# A nanobody against a DUF1059 domain-containing protein

Target, a DUF1059 domain-containing protein: MKSMTCKQLGGACDFEFQADTFEEIAELSKQHGMEMYQQQEPAHLDAMAKMQELMKDPAAMQVWYNNKKREFDES

Starting nanobody, numbered sequentially rather than by an antibody scheme: QVQLQESGGGLVQAGSSLRLACAATGSTYGIKYMGWYRQAPGKQRGMVAIIDNGGNADYADSVKGRFTISRDNAKNTVYLQMNSLKPEDTATYYCHAIQITANGRSMRLNEYWGQGTQVTVSS

Structure prediction before any mutation:
């Protein structure tokens, strides 16, 4: 069982996600992000806009993913 | 935390039916998905069927139309009705559950597996 925070994954807060694999961490982060979007929480909306801009470039997205997976593996 | 116990496996002839059951016990709050995976000797474990807590089900192509997954939330039990069984359905069938729990500071995802129940379909 490892953990990462919302901020570590490009979000805006210290909310913690706990799971055995990075893919599961990413799923929890997605669910948290959808709830913050539903609430229109301003800091998360800003972080989501920055993430959407990153996702327009598949190569940059892959680098981001690989870096976060490495952070998970090393934690 | 969560224990999964399979039942209903056995040896049957091709064309027969079996019904598997998997009961979840322990700290079962937050179980979002339950399902069945199977593994034949020399093969990797593969998804057979999954069902969410709202009753939405998904199936492997190889079992569509023959297998039906259902869930009794009051009993924390999932069922797999297996009809028109074929020799290629022979495998150890494992119950699987995904639990998501949360508080105001964190979320946790836990996976649980049963010990497996053998299904053998003879020609």
């Amino acid at each position: 069982m490892k953990s990462m925070t919302c901020k570590q994954l490009g979000g805006a807060c210290d909310f913690e996600f706990q799971a055995d694999t990075f893919e599961e961490i990413a799923e929890l982060s997605k669910q948290h992000g959808m709830e913050m979007y539903q609430q229109q929480e301003p800091a998360h909306l800003d972080a989501m806009a920055k993430m959407q801009e990153l996702m327009k470039d598949p190569a940059a997205m892959q680098v981001w993913y690989n870096n976060k997976k490495r952070e998970f593996d090393e934690s | 935390q969560v224990q999964l116990q399979e039942s209903g496996g056995g040896l049957v002839q091709a064309g027969s039916s079996l019904r598997l059951a998997c009961a979840a016990t322990g700290s079962t709050y937050g179980i979002k998905y339950m399902g069945w995976y199977r593994q034949a000797p020399g093969k990797q474990r593969g998804m057979v069927a999954i069902i969410d807590n709202g009753g939405n089900a998904d199936y492997a192509d190889s079992v569509k139309g023959r297998f039906t997954i259902s869930r009794d939330n009051a009993k924390n039990t999932v069922y797999l009705q297996m009809n028109s069984l074929k020799p290629e359905d022979t495998a150890t069938y494992y119950c699987h559950a995904i639990q998501i729990t949360a508080n105001g500071r964190s979320m946790r995802l836990n996976e649980y597996w049963g010990q497996g129940t053998q299904v053998t379909v003879s020609s």

All structures and binding outcomes described here are computed, not measured in a laboratory.

## The end of CDR3, near target E24

What happens to binding when the binder carries E111→K, replacing a CDR3 glutamate that sits near the negatively charged target E24?

Predicted binding improves greatly, and this variant becomes the current lead. K111 rests against target D20 and E24 and forms salt bridges with both. Turning repulsion into attraction likely outweighs the loss of a hydrogen bond between binder R108 and target Q18.

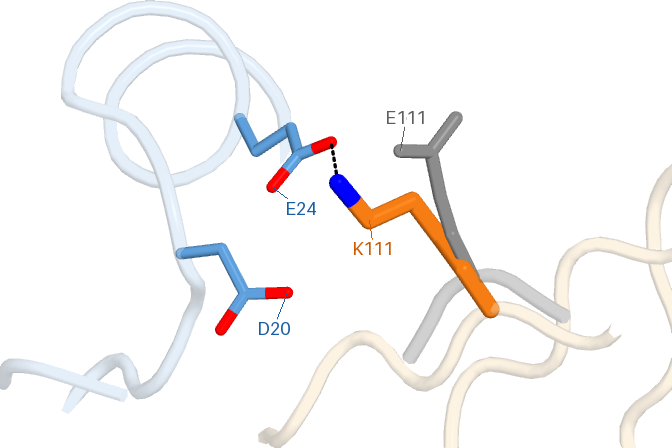
E111→K is shown with the old side chain in gray, the new one in orange, and target D20 and E24 in blue. The close-ups each come from a single predicted structure, whose polar contacts are dashed; the text goes by what most predictions agree on, which may be fewer bonds.

Is binding lower or higher after K111→W, which replaces the lysine bridging to target D20 and E24?

Much lower, by prediction, so K111 stays. The variant cannot be placed reliably on the target. Tryptophan is bulky and uncharged, and presumably cannot stand in for a positive charge between two acids.

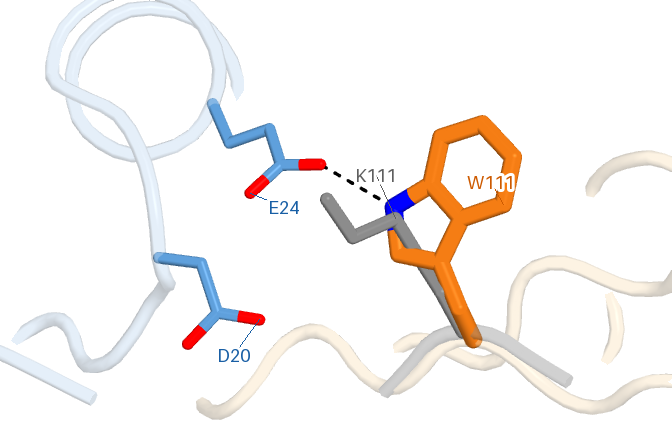
K111→W is shown with target D20 and E24.

## CDR3 along the target strand

True or false: S106→D, at a serine lying against target E16, weakens the binder.

True, predicted binding becomes far weaker, and S106 stays. No dependable bound structure emerges. A likely cause is repulsion between the new aspartate and target E16.

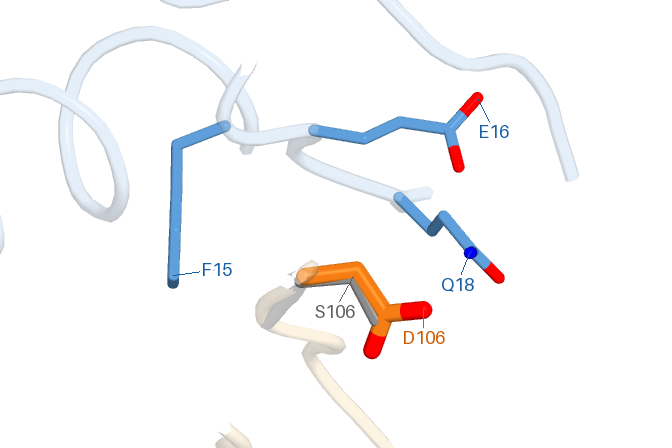
S106→D is shown with target F15, E16 and Q18.

What happens to binding with R105→T, where the arginine makes a backbone-to-backbone hydrogen bond with target E16?

Predicted binding stays about level, and the current lead is unchanged. T105 makes the same backbone bond, which suggests that arginine's length and charge are dispensable here.

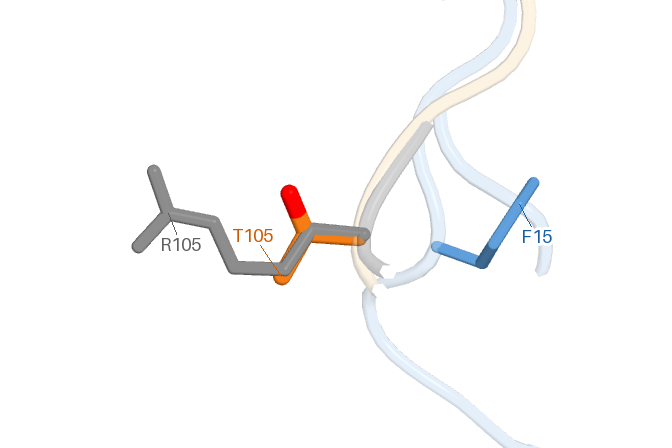
R105→T is shown beside target F15.

Is binding lower or higher after R105→L, at that same backbone partner of target E16?

Lower, in the prediction, so R105 stays. The backbone bond persists and binder Y33 gains a hydrogen bond to target E27, while binder K111 fits less closely against target D20. These shifts do not clearly explain the decline; the site may prefer a polar side chain.

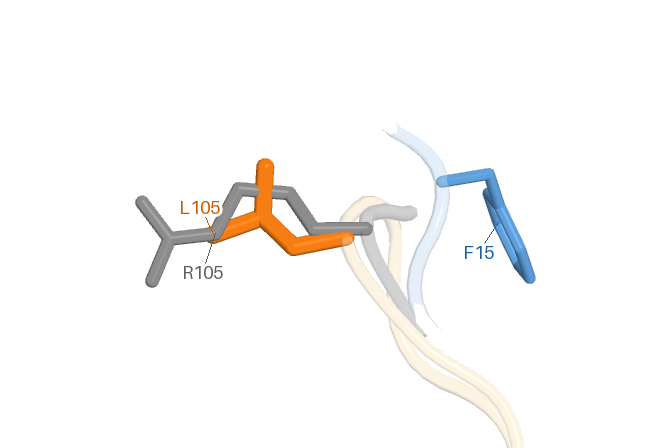
R105→L is shown beside target F15.

True or false: R105→W, again at the residue whose backbone bonds to target E16, weakens the binder.

True, computed binding is far weaker, and the substitution is dropped. The bound arrangement is uncertain. Since threonine is tolerated and leucine is costly, hydrophobic bulk seems a poor fit here.

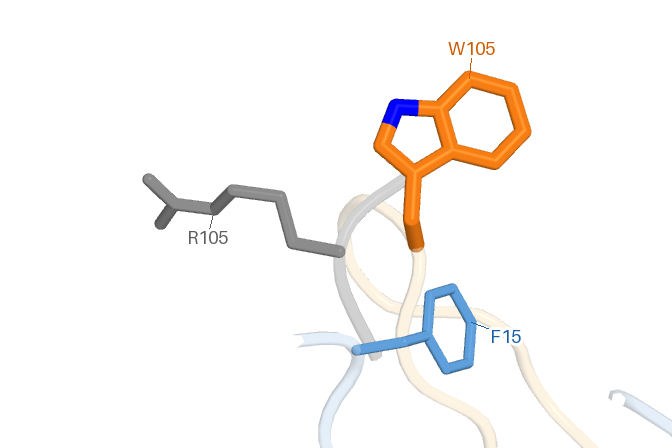
R105→W is laid onto the earlier design's pose, beside target F15.

## Early CDR3, toward target L28

What happens to binding with A102→G, at an alanine that has no lasting contact with the target?

Binding is expected to stay about level, and A102 is retained. Glycine makes no steady contact either, so the missing methyl group probably matters little.

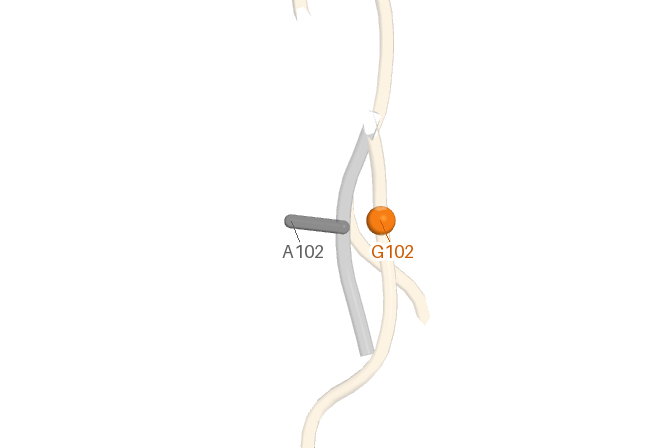
A102→G is shown with no target residue near enough to draw.

Is binding lower or higher after T101→L, at a threonine that also lacks a steady target partner?

Neither; predicted binding is essentially the same, and T101 remains. Leucine also fails to engage the target, so its added hydrophobic surface apparently goes unused.

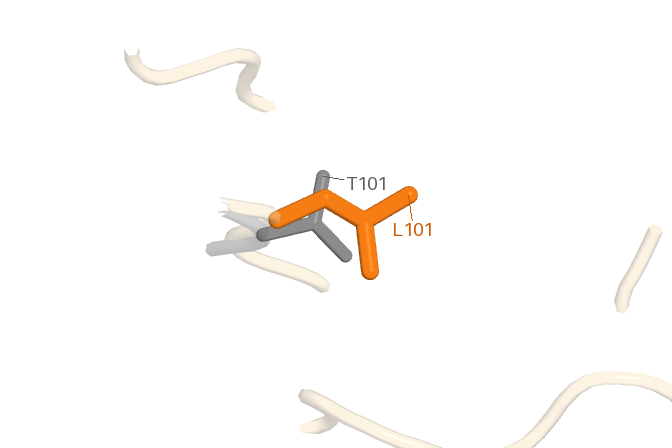
T101→L is shown with no target residue within drawing range.

True or false: I100→V, shortening a side chain that leans on target L28, weakens the binder.

False; its predicted binding barely shifts, and the current lead keeps I100. Valine still reaches target L28, and binder K32 gains a hydrogen bond to target Q31. The smaller branched side chain seems sufficient for this hydrophobic contact.

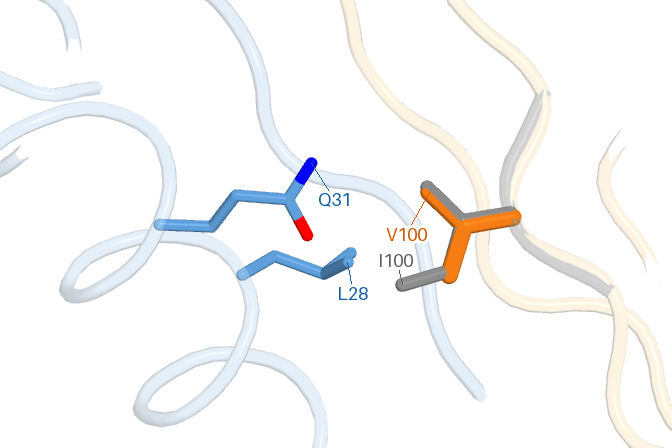
I100→V is shown with target L28 and Q31.

## CDR3 between the target strand and helix

Binder L109 bonds to the backbone of target Q18 and touches target E24 and L28, while binder K111 pairs with target D20 and E24. What happens to binding with L109→R and K111→Q together?

Predicted binding deteriorates sharply, and neither is kept. No trustworthy complex emerges. Putting a charge beside target L28 and removing the charge behind the salt bridges could both hurt, but their effects cannot be separated.

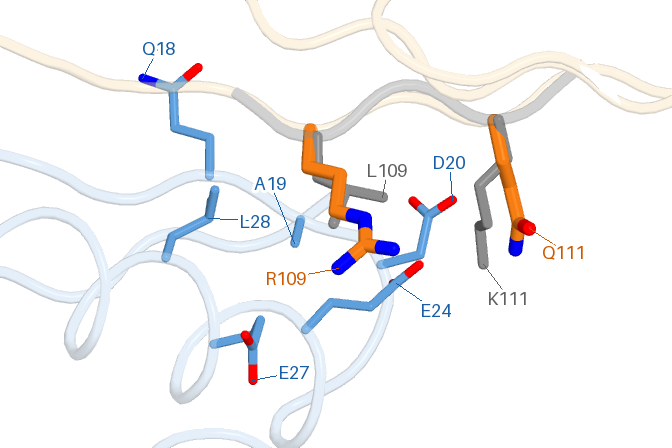
L109→R and K111→Q are shown with target Q18, D20, E24, L28 and neighbors.

Is binding lower or higher after K111→L alone, replacing the partner of target D20 and E24?

Far lower, as modelled, so lysine stays. The binder has no well-defined position on the target. With glutamate, tryptophan and leucine all far behind lysine, positive charge is the likely need here.

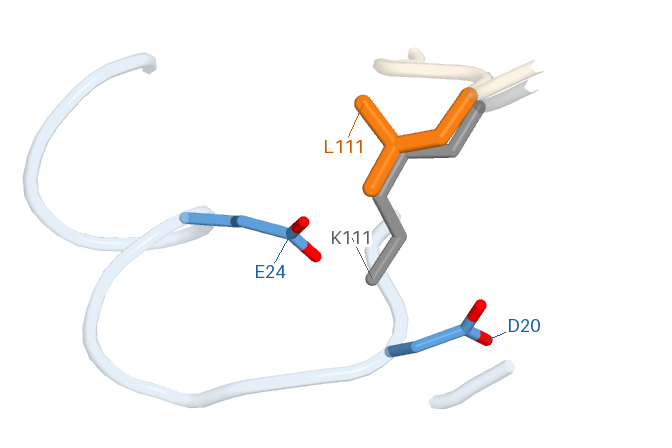
K111→L is shown with target D20 and E24.

Binder R108 lies against target M1 and Q18, and binder L109 contacts target Q18, E24 and L28. True or false: combining R108→L with L109→R weakens the binder.

True, it is predicted to be far weaker, and both are discarded. The contacts cannot be read with confidence. L109→R now appears in two poor variants, but never alone, so losing R108 may matter as much.

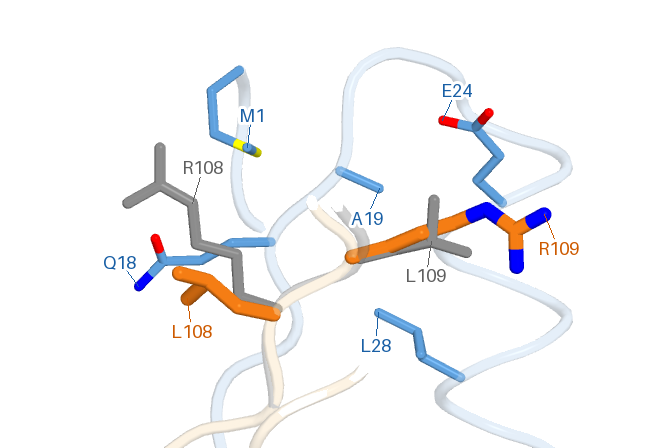
R108→L and L109→R are shown with target M1, Q18, A19, E24 and L28.

What happens to binding with R108→N alone, at the arginine touching target M1 and Q18?

Computed binding deteriorates greatly, so R108 stays. Asparagine touches and hydrogen-bonds to target Q18 but no longer reaches M1. Binder K32 gains a bond to target Q31, and binder K111 loses its close fit against target D20. Arginine's reach, or its charge near an acidic surface, may be worth more than the new hydrogen bonds.

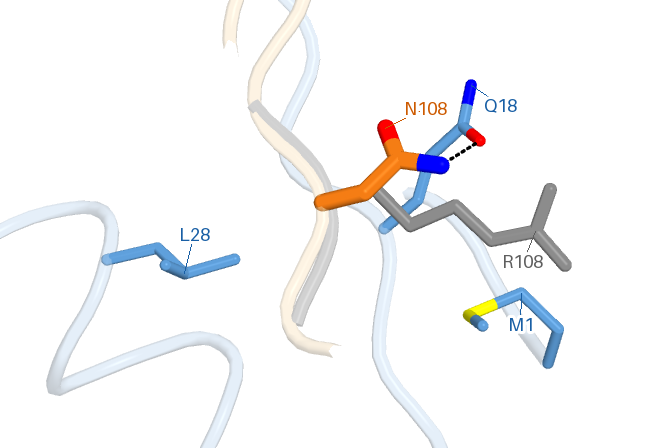
R108→N is shown with target M1, Q18 and L28.

Binder I100 and L109 both touch target L28, and L109 also contacts target Q18 and E24. Is binding lower or higher after I100→F with L109→F?

Higher, by prediction, and both join K111 in the current lead. F100 covers target E27, L28 and Q31. F109 keeps the backbone bond to target Q18 and contacts A19, E24, E27 and L28. Binder K32 and Y33 gain hydrogen bonds to target Q31 and E27, respectively, while binder K111 sits less snugly against target D20 but keeps the salt bridge. The rings likely cover the helix more fully, though neither can be credited alone.

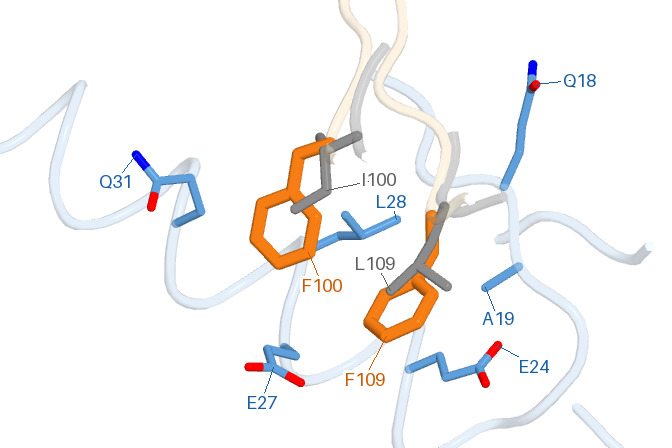
I100→F and L109→F are shown with target Q18, A19, E24, E27, L28 and Q31.

Binder R105 bonds to the backbone of target E16, and binder F109 spans target Q18, A19 and the helix. True or false: R105→G with F109→I weakens the binder.

True, predicted binding is much weaker, and neither is adopted. Both backbone bonds survive, but I109 misses target A19 and E27. Binder R108 also loses target M1, and binder K111 loosens against target E24. Reduced coverage and glycine's flexibility could each contribute.

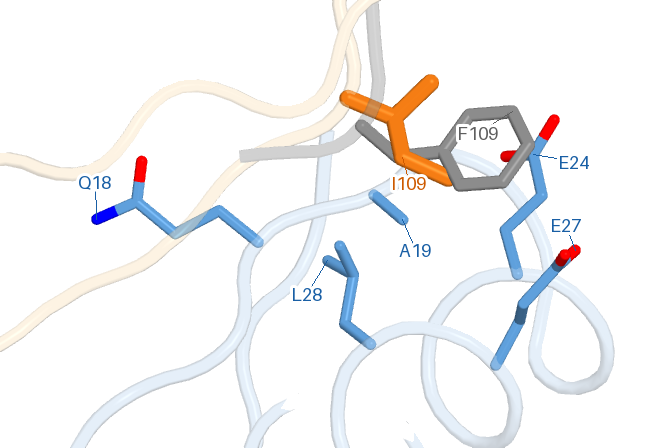
F109→I is shown with target Q18, A19, E24, E27 and L28.

## CDR1 facing the target helix

What happens to binding with Y33→R, replacing a CDR1 tyrosine that touches and hydrogen-bonds to target E27?

Binding is predicted to improve, and R33 enters the current lead. It forms a salt bridge with target E27. A positive side chain probably complements that carboxylate better than a neutral hydroxyl does.

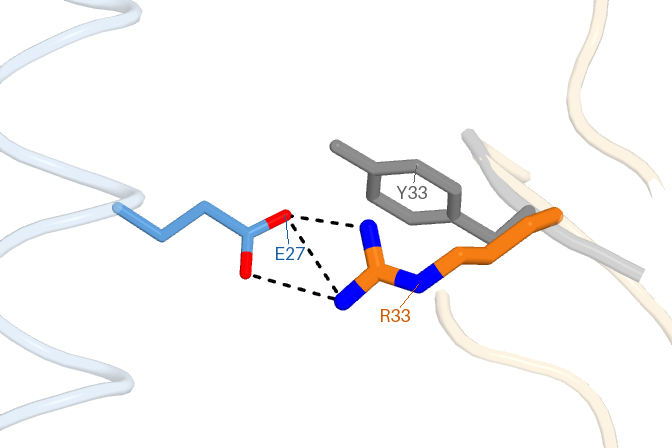
Y33→R is shown with target E27.

## CDR3 around target L28

Binder M107 nestles against target F15, L28 and Q31 and bonds to the backbone of target E16 and Q18; binder K111 bridges to target D20 and E24. Is binding lower or higher after M107→P with K111→R?

Much lower, as computed, and both are set aside. No reliable binding geometry is found. Proline lacks the backbone NH used in strand pairing and cannot match methionine's reach. That makes it the likelier cause, since arginine preserves the charge at 111, but neither is tested alone.

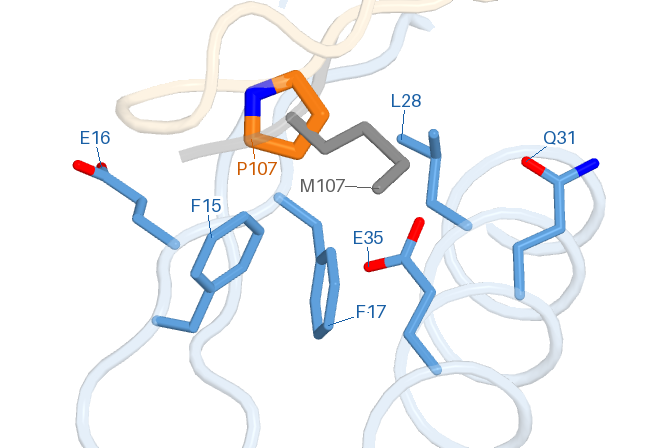
M107→P is shown with target F15, E16, L28, Q31 and neighbors.

True or false: F109→H, at the residue contacting target Q18, A19, E24, E27 and L28, weakens the binder.

True, predicted binding is weaker, and F109 stays. Histidine keeps the backbone bond and most contacts, but trades close packing against target E27 for a hydrogen bond. A smaller, more polar ring probably suits the surface around target A19 and L28 less well.

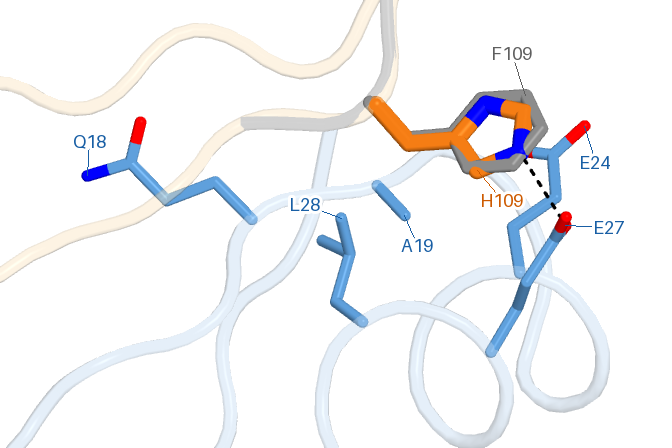
F109→H is shown with target Q18, A19, E24, E27 and L28.

What happens to binding with F100→Y, at the ring lying across target E27, L28 and Q31?

Predicted binding stays about level, so F100 is retained. Tyrosine keeps those contacts and adds a hydrogen bond to target E27. That bond may only repay the cost of taking the hydroxyl out of water.

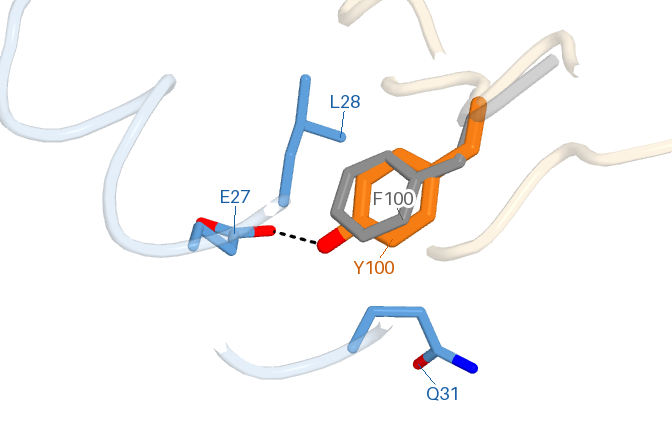
F100→Y is shown with target E27, L28 and Q31.

## The whole interface

The best design carries Y33→R, I100→F, L109→F and E111→K. It is predicted to bind far better than the starting nanobody, and its interface is modelled with confidence.

Final nanobody: QVQLQESGGGLVQAGSSLRLACAATGSTYGIKRMGWYRQAPGKQRGMVAIIDNGGNADYADSVKGRFTISRDNAKNTVYLQMNSLKPEDTATYYCHAIQFTANGRSMRFNKYWGQGTQVTVSS

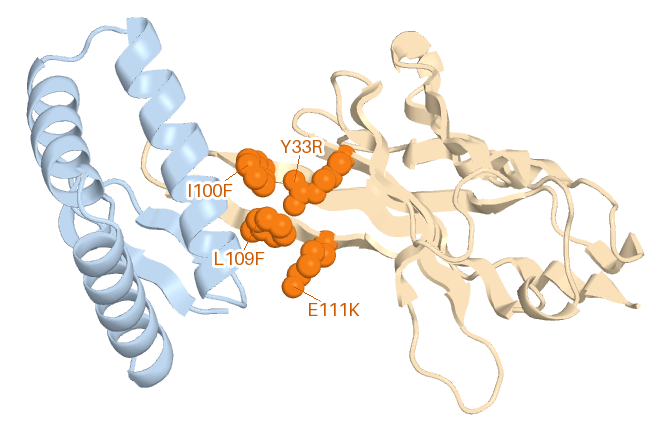
The final complex shows the target in pale blue, the binder in pale orange, and side chains changed from the start as orange spheres.

The predictions favor a binder that pairs with the target strand, covers the helix and meets the surrounding acids with positive charge. Binder positions 105, 107 and 109 supply backbone hydrogen bonds to target E16 and Q18. Hydrophobic side chains gather around target L28, with methionine at binder 107 and phenylalanines together at 100 and 109; tyrosine serves about equally at 100.

Around this core, the predictions favor binder K111 for target D20 and E24, binder R33 for target E27, and the long binder R108 across target M1 and Q18. Binder positions 101 and 102 appear tolerant of the substitutions tried.

In the binder, they disfavor acids at 106 or 111, hydrophobic bulk at 105 or 111, asparagine at 108 and histidine at 109. Proline at 107 and arginine at 109 are suspect, though seen only in paired substitutions. An extra hydrogen bond alone does not reliably improve predicted binding.